The target is a fibronectin type-III domain-containing protein from Enterococcus.

Target sequence: MAPDAPSIEVTAGDGKVSYKLTDPSGASDITGYKILYRTGSAIFTEKEVTTKTGDISGLTNGSEYEFKAQTKNEIGYGKESAIVKITPTPA

Starting antibody Fv, with VH and VL each numbered sequentially: VH: QVQLQQPGAEVVKPGASVRLSCKASGYTFTDHYMNWVKQRPGQGLEWIGNIDPISDETNHNEKFKSKATLTADTSSSTAYMQLSSLTSDDSAVYYCARYSFETNSFDYWGQGTTLTVSS VL: DVQMTQSPASLSVSVGETVTITCRASENVNNRLAWYQQKQGKSPQLLVYAASTLAAGVPSRFSGSGSGTQYSLKINSLQSEDFGSYYCQHNYVYPVTFGSGTKLEIK

All structures and binding effects described here are computed, and none is measured.

## Round 1: VH F101I

VH F101, in CDR-H3, rests against target K34, E46 and E48. With isoleucine in its place, the variant is predicted to bind worse than the starting design, which remains the working design. I101 meets the same residues, so a flat ring may simply cover their long side chains better. VH D52 also ends up near the like-charged target E80.

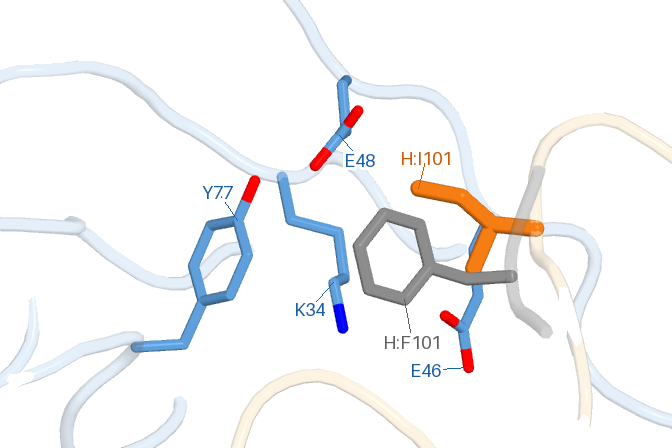
VH F101I beside target K34, E46, E48 and Y77, with the old side chain gray, the new one orange and target residues blue. These views use one predicted model apiece and draw its polar contacts as dashes; the text follows the consensus of the predictions, so the two can differ.

## Round 2: VH D31E

This mutation lengthens VH D31, a CDR-H1 residue that lies against target Y77 and hydrogen-bonds to its backbone. It underperforms in silico and is dropped. E31 still touches Y77 and gains a salt bridge to target K72, but loses the hydrogen bond and approaches the negative target E48. VH F101 also loses target K34. These costs probably outweigh the salt bridge.

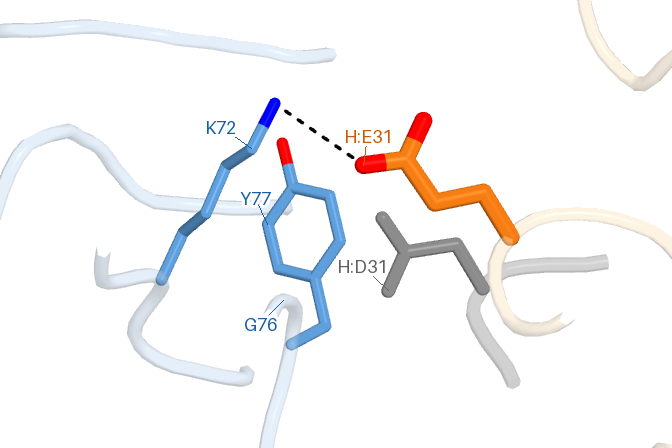
VH D31E with target K72, G76 and Y77.

## Round 3: VH F101Y

Tyrosine adds a hydroxyl to the ring that covers target K34, E46 and E48. The change is predicted to be harmless but offers no gain, and it is not kept. Y101 trades target K34 for Y77 while retaining both glutamates, suggesting that either ring suits this patch.

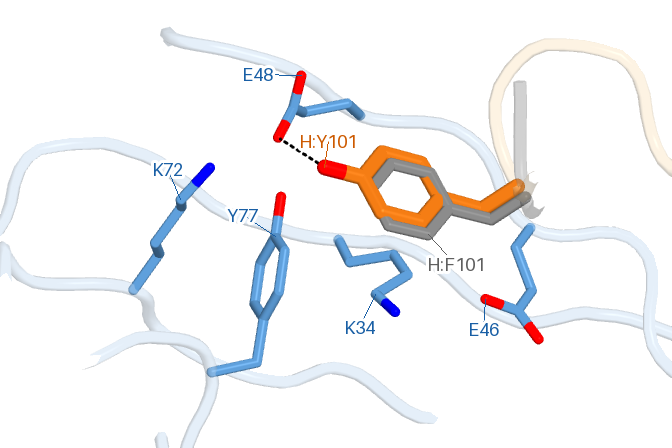
VH F101Y among target K34, E46, E48, K72 and Y77.

## Round 4: VH D31T

Threonine replaces the aspartate that bonds to the backbone of target Y77. This is predicted to destabilize the complex severely, so D31 stays. No reliable binding pose emerges. A neutral, branched side chain may be unable to reproduce the aspartate's hydrogen bond.

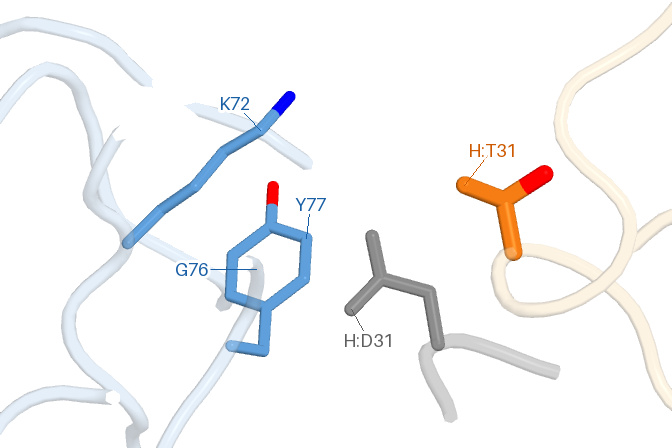
VH D31T near target K72, G76 and Y77.

## Round 5: VL V93I

VL V93, in CDR-L3, only grazes target S41, A42 and I43. Isoleucine performs about as well in silico and is not adopted. It sits more fully against target S41, a contact that seems to add little.

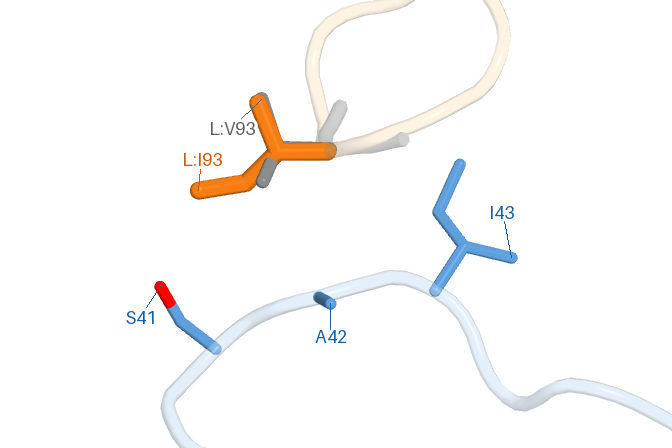
VL V93I alongside target S41, A42 and I43.

## Round 6: VL Y94L

The ring of VL Y94, in CDR-L3, leans on target I43. The leucine variant is predicted to bind far worse and is discarded. Its placement on the target is uncertain, but the result suggests that hydrophobicity alone cannot replace tyrosine here.

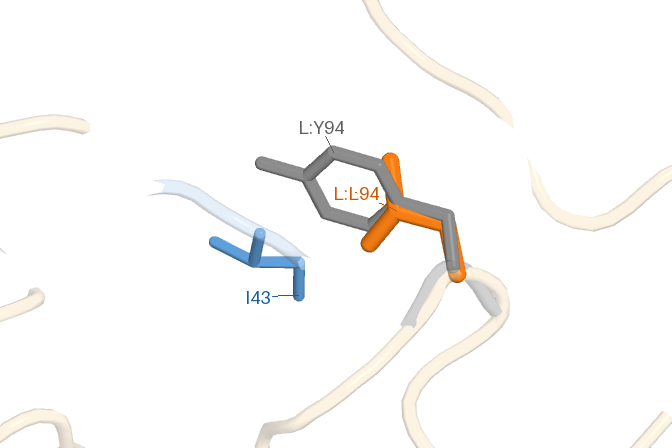
VL Y94L laid onto the working design's pose, with target I43.

## Round 7: VH E102G

Glycine removes the side chain of VH E102, a CDR-H3 residue close to the like-charged target E48. The mutation is predicted to be very harmful, and E102 is retained. G102 makes no consistent contact. VH D31 gains a salt bridge to target K72, while VH D52 and E57 approach target E80. The new repulsion or a more flexible loop might account for the loss.

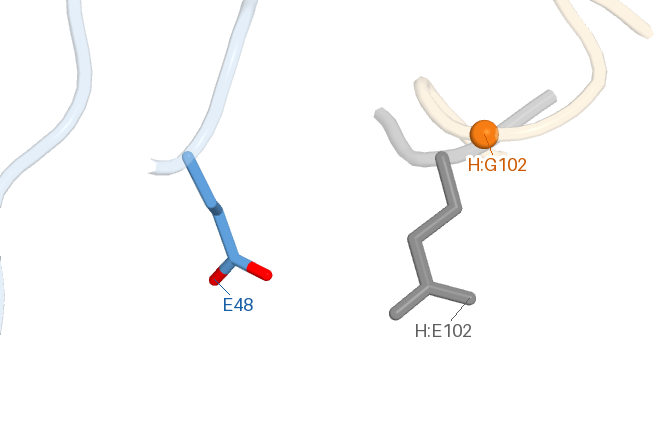
VH E102G and target E48.

## Round 8: VH D31W

A bulky indole takes the place of the aspartate at target Y77. The variant underperforms badly in silico and is set aside. It has no dependable pose. Taken with glutamate and threonine, this suggests that the site depends on both aspartate's short reach and its carboxylate.

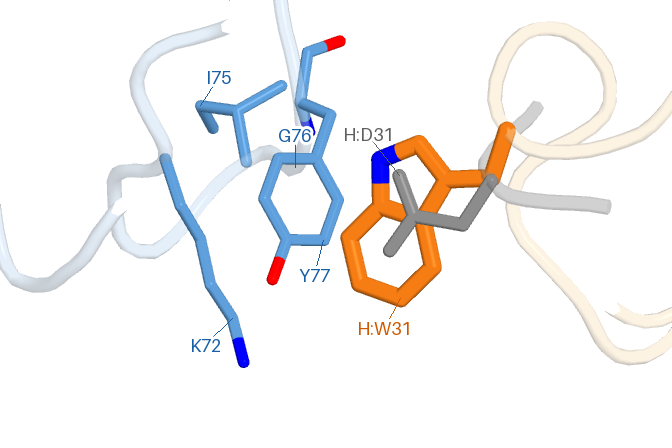
VH D31W with target K72, I75, G76 and Y77.

## Round 9: VL V93W

Tryptophan replaces the valine that skims target S41, A42 and I43. Predicted binding is much worse, so V93 remains. The binder cannot be placed with confidence. There may be room here for isoleucine's extra carbon but not for a double ring.

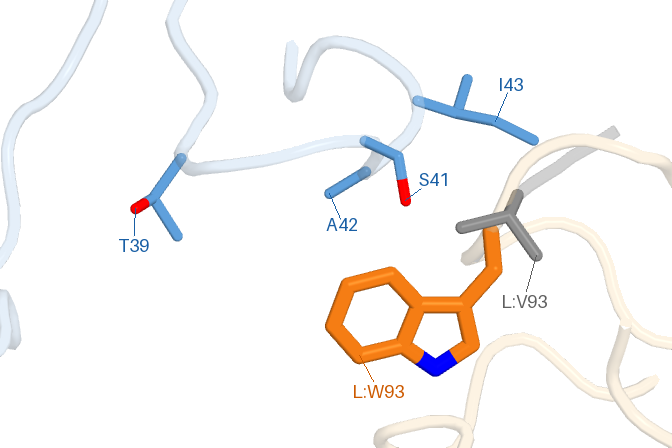
VL V93W beside target T39, S41, A42 and I43.

## Round 10: VH N104F

VH N104, in CDR-H3, lightly brushes target F44, T45 and E46. Phenylalanine is predicted to be neutral, and the working design is unchanged. F104 only grazes target T45, and VH D52 moves near target E80. The ring apparently finds little surface to cover.

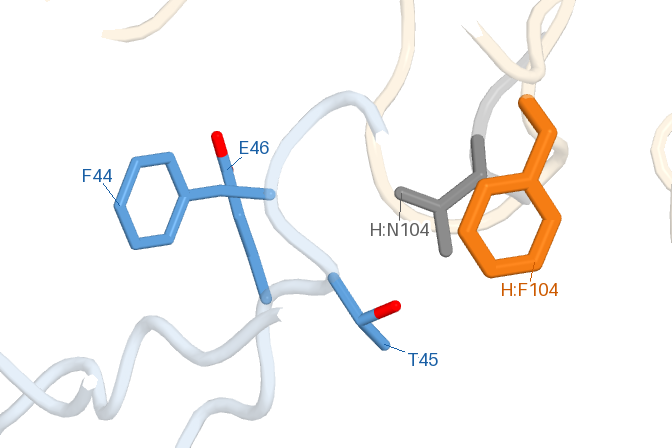
VH N104F near target F44, T45 and E46.

## Round 11: VL N91L

VL N91, in CDR-L3, makes marginal contact with target I43. Leucine is predicted to stabilize the complex and joins the working design. Its contact with I43 is just as marginal, so the contacts do not explain the gain. A nonpolar residue may better suit the surroundings of that hydrophobic side chain.

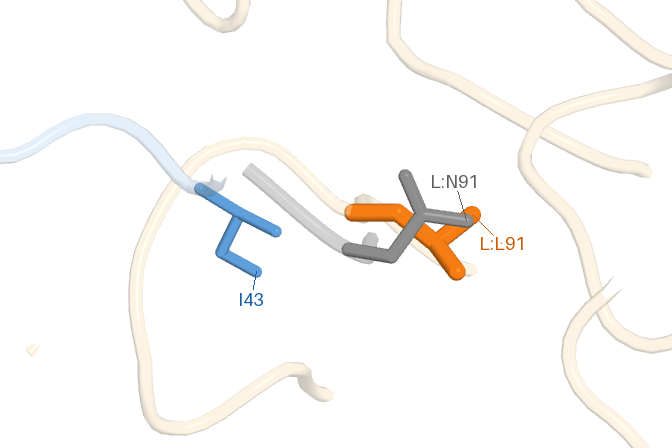
VL N91L with target I43.

## Round 12: VH N104S

Serine shortens VH N104, which in the working design just reaches target T45 and E46. The variant outperforms that design in silico, and the mutation is carried forward with VL N91L. S104 has no persistent target contact. VL R32 now packs against target I43 and gives up its hydrogen bond to target T45. The benefit may be indirect, with a smaller side chain letting nearby loops settle.

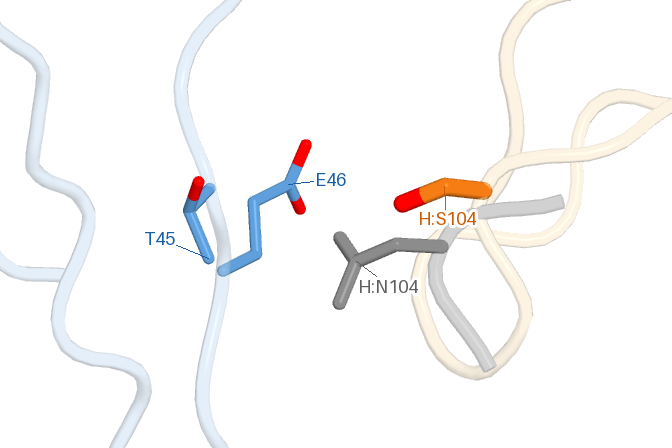
VH N104S beside target T45 and E46.

## Round 13: VL Y94M

Flexible methionine replaces the tyrosine resting on target I43. This is predicted to destabilize the complex greatly and is not kept. The binder adopts a different pose, with M94 lying against target T53 and making a backbone hydrogen bond to it. As with leucine, the likely lesson is that the original pose relies on tyrosine at I43.

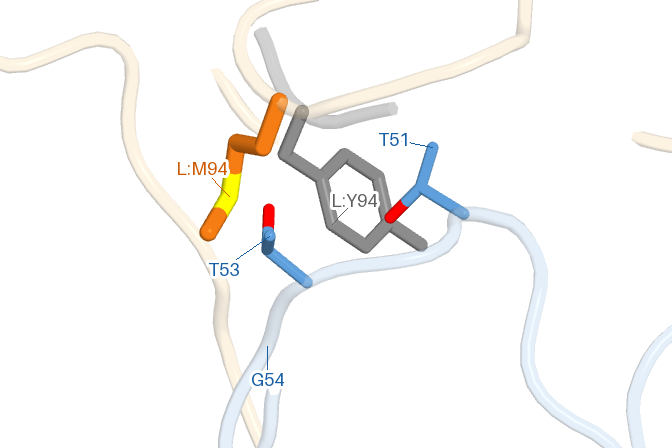
VL Y94M with target T51, T53 and G54, the old binder laid onto the new pose.

## Round 14: VH T30I

VH T30, in CDR-H1, has no lasting contact with the target. Changing it to isoleucine is predicted to be helpful, and the working design takes the mutation. I30 nestles against target I75 and G76, probably extending the nonpolar contact beside VH D31.

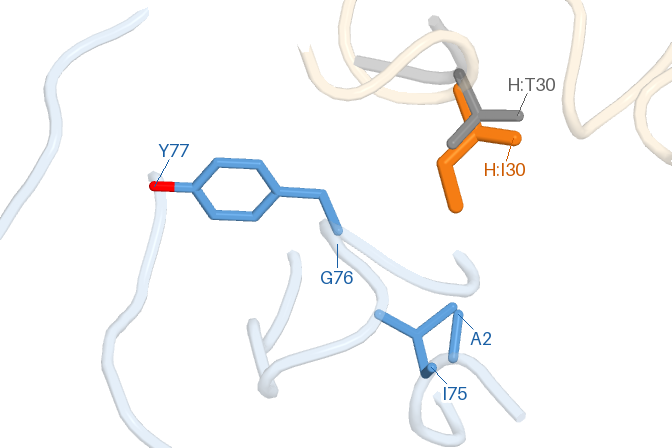
VH T30I among target A2, I75, G76 and Y77.

## Round 15: VL R32Y

VL R32, in CDR-L1, lies along target I43 and hydrogen-bonds to its backbone. Tyrosine underperforms by a wide margin in silico, so R32 stays. The pose changes, leaving Y32 in faint contact with target R38. A rigid ring probably cannot match arginine's reach and hydrogen-bond geometry.

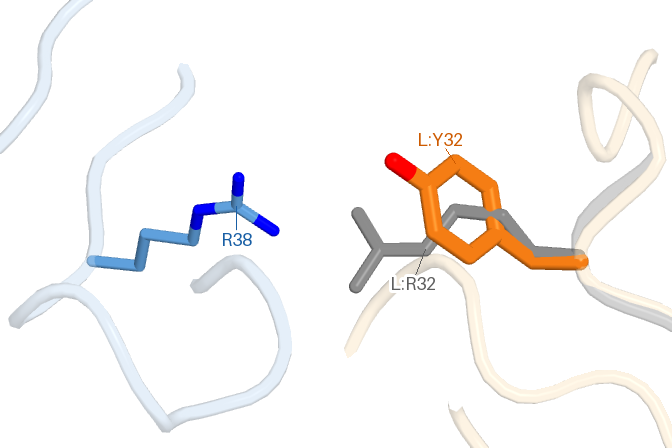
VL R32Y with target R38, the old binder laid onto the new pose.

## Round 16: VL R32W

Tryptophan replaces the same arginine at target I43. The variant is predicted to bind far worse and is dropped. No trustworthy pose is found, which again suggests that aromatic bulk cannot substitute for arginine's bond to the target backbone.

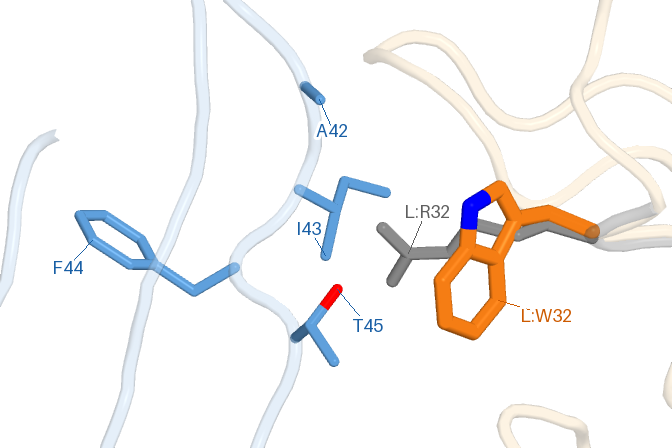
VL R32W laid onto the working design's pose, with target A42, I43, F44 and T45.

## The final design

The best design combines VL N91L, VH N104S and VH T30I. It is predicted to bind far better than the starting design, with a confidently modelled interface.

Final sequence: VH: QVQLQQPGAEVVKPGASVRLSCKASGYTFIDHYMNWVKQRPGQGLEWIGNIDPISDETNHNEKFKSKATLTADTSSSTAYMQLSSLTSDDSAVYYCARYSFETSSFDYWGQGTTLTVSS VL: DVQMTQSPASLSVSVGETVTITCRASENVNNRLAWYQQKQGKSPQLLVYAASTLAAGVPSRFSGSGSGTQYSLKINSLQSEDFGSYYCQHLYVYPVTFGSGTKLEIK

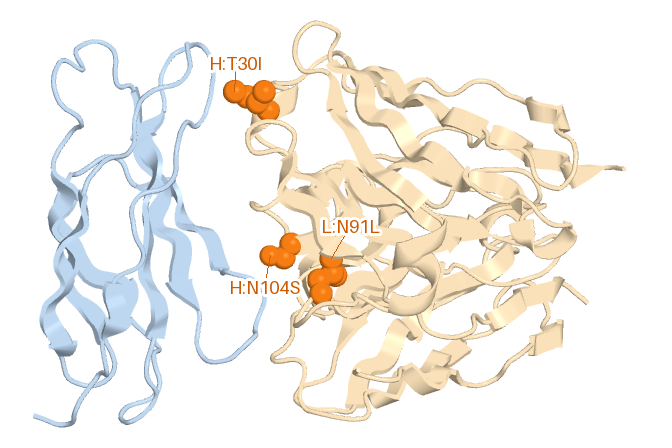
The whole final complex, with the target pale blue, the binder pale orange and the mutated side chains as orange spheres.

## What the target favors

The predictions favor a binder that holds three patches. At the target loop around I43, they favor arginine at VL 32 and tyrosine at VL 94. VL Y92, never varied, adds a backbone-to-backbone hydrogen bond with I43 and covers target A42. At the target loop from I75 to G78, they favor aspartate at VH 31 for the Y77 backbone and nonpolar isoleucine at VH 30, while the unvaried VH I54 meets G78. Over the strand residues K34, E46 and E48 of the target, they favor an aromatic ring at VH 101.

At the margins, nonpolar leucine at VL 91 and small serine at VH 104 improve predicted binding with little or no direct contact. The predictions argue against aliphatic replacements for VL Y94 or VH F101, aromatics at VL 32, tryptophan at VL 93 and every tested substitute for VH D31. They also disfavor glycine at VH 102, even though it removes an apparent charge clash.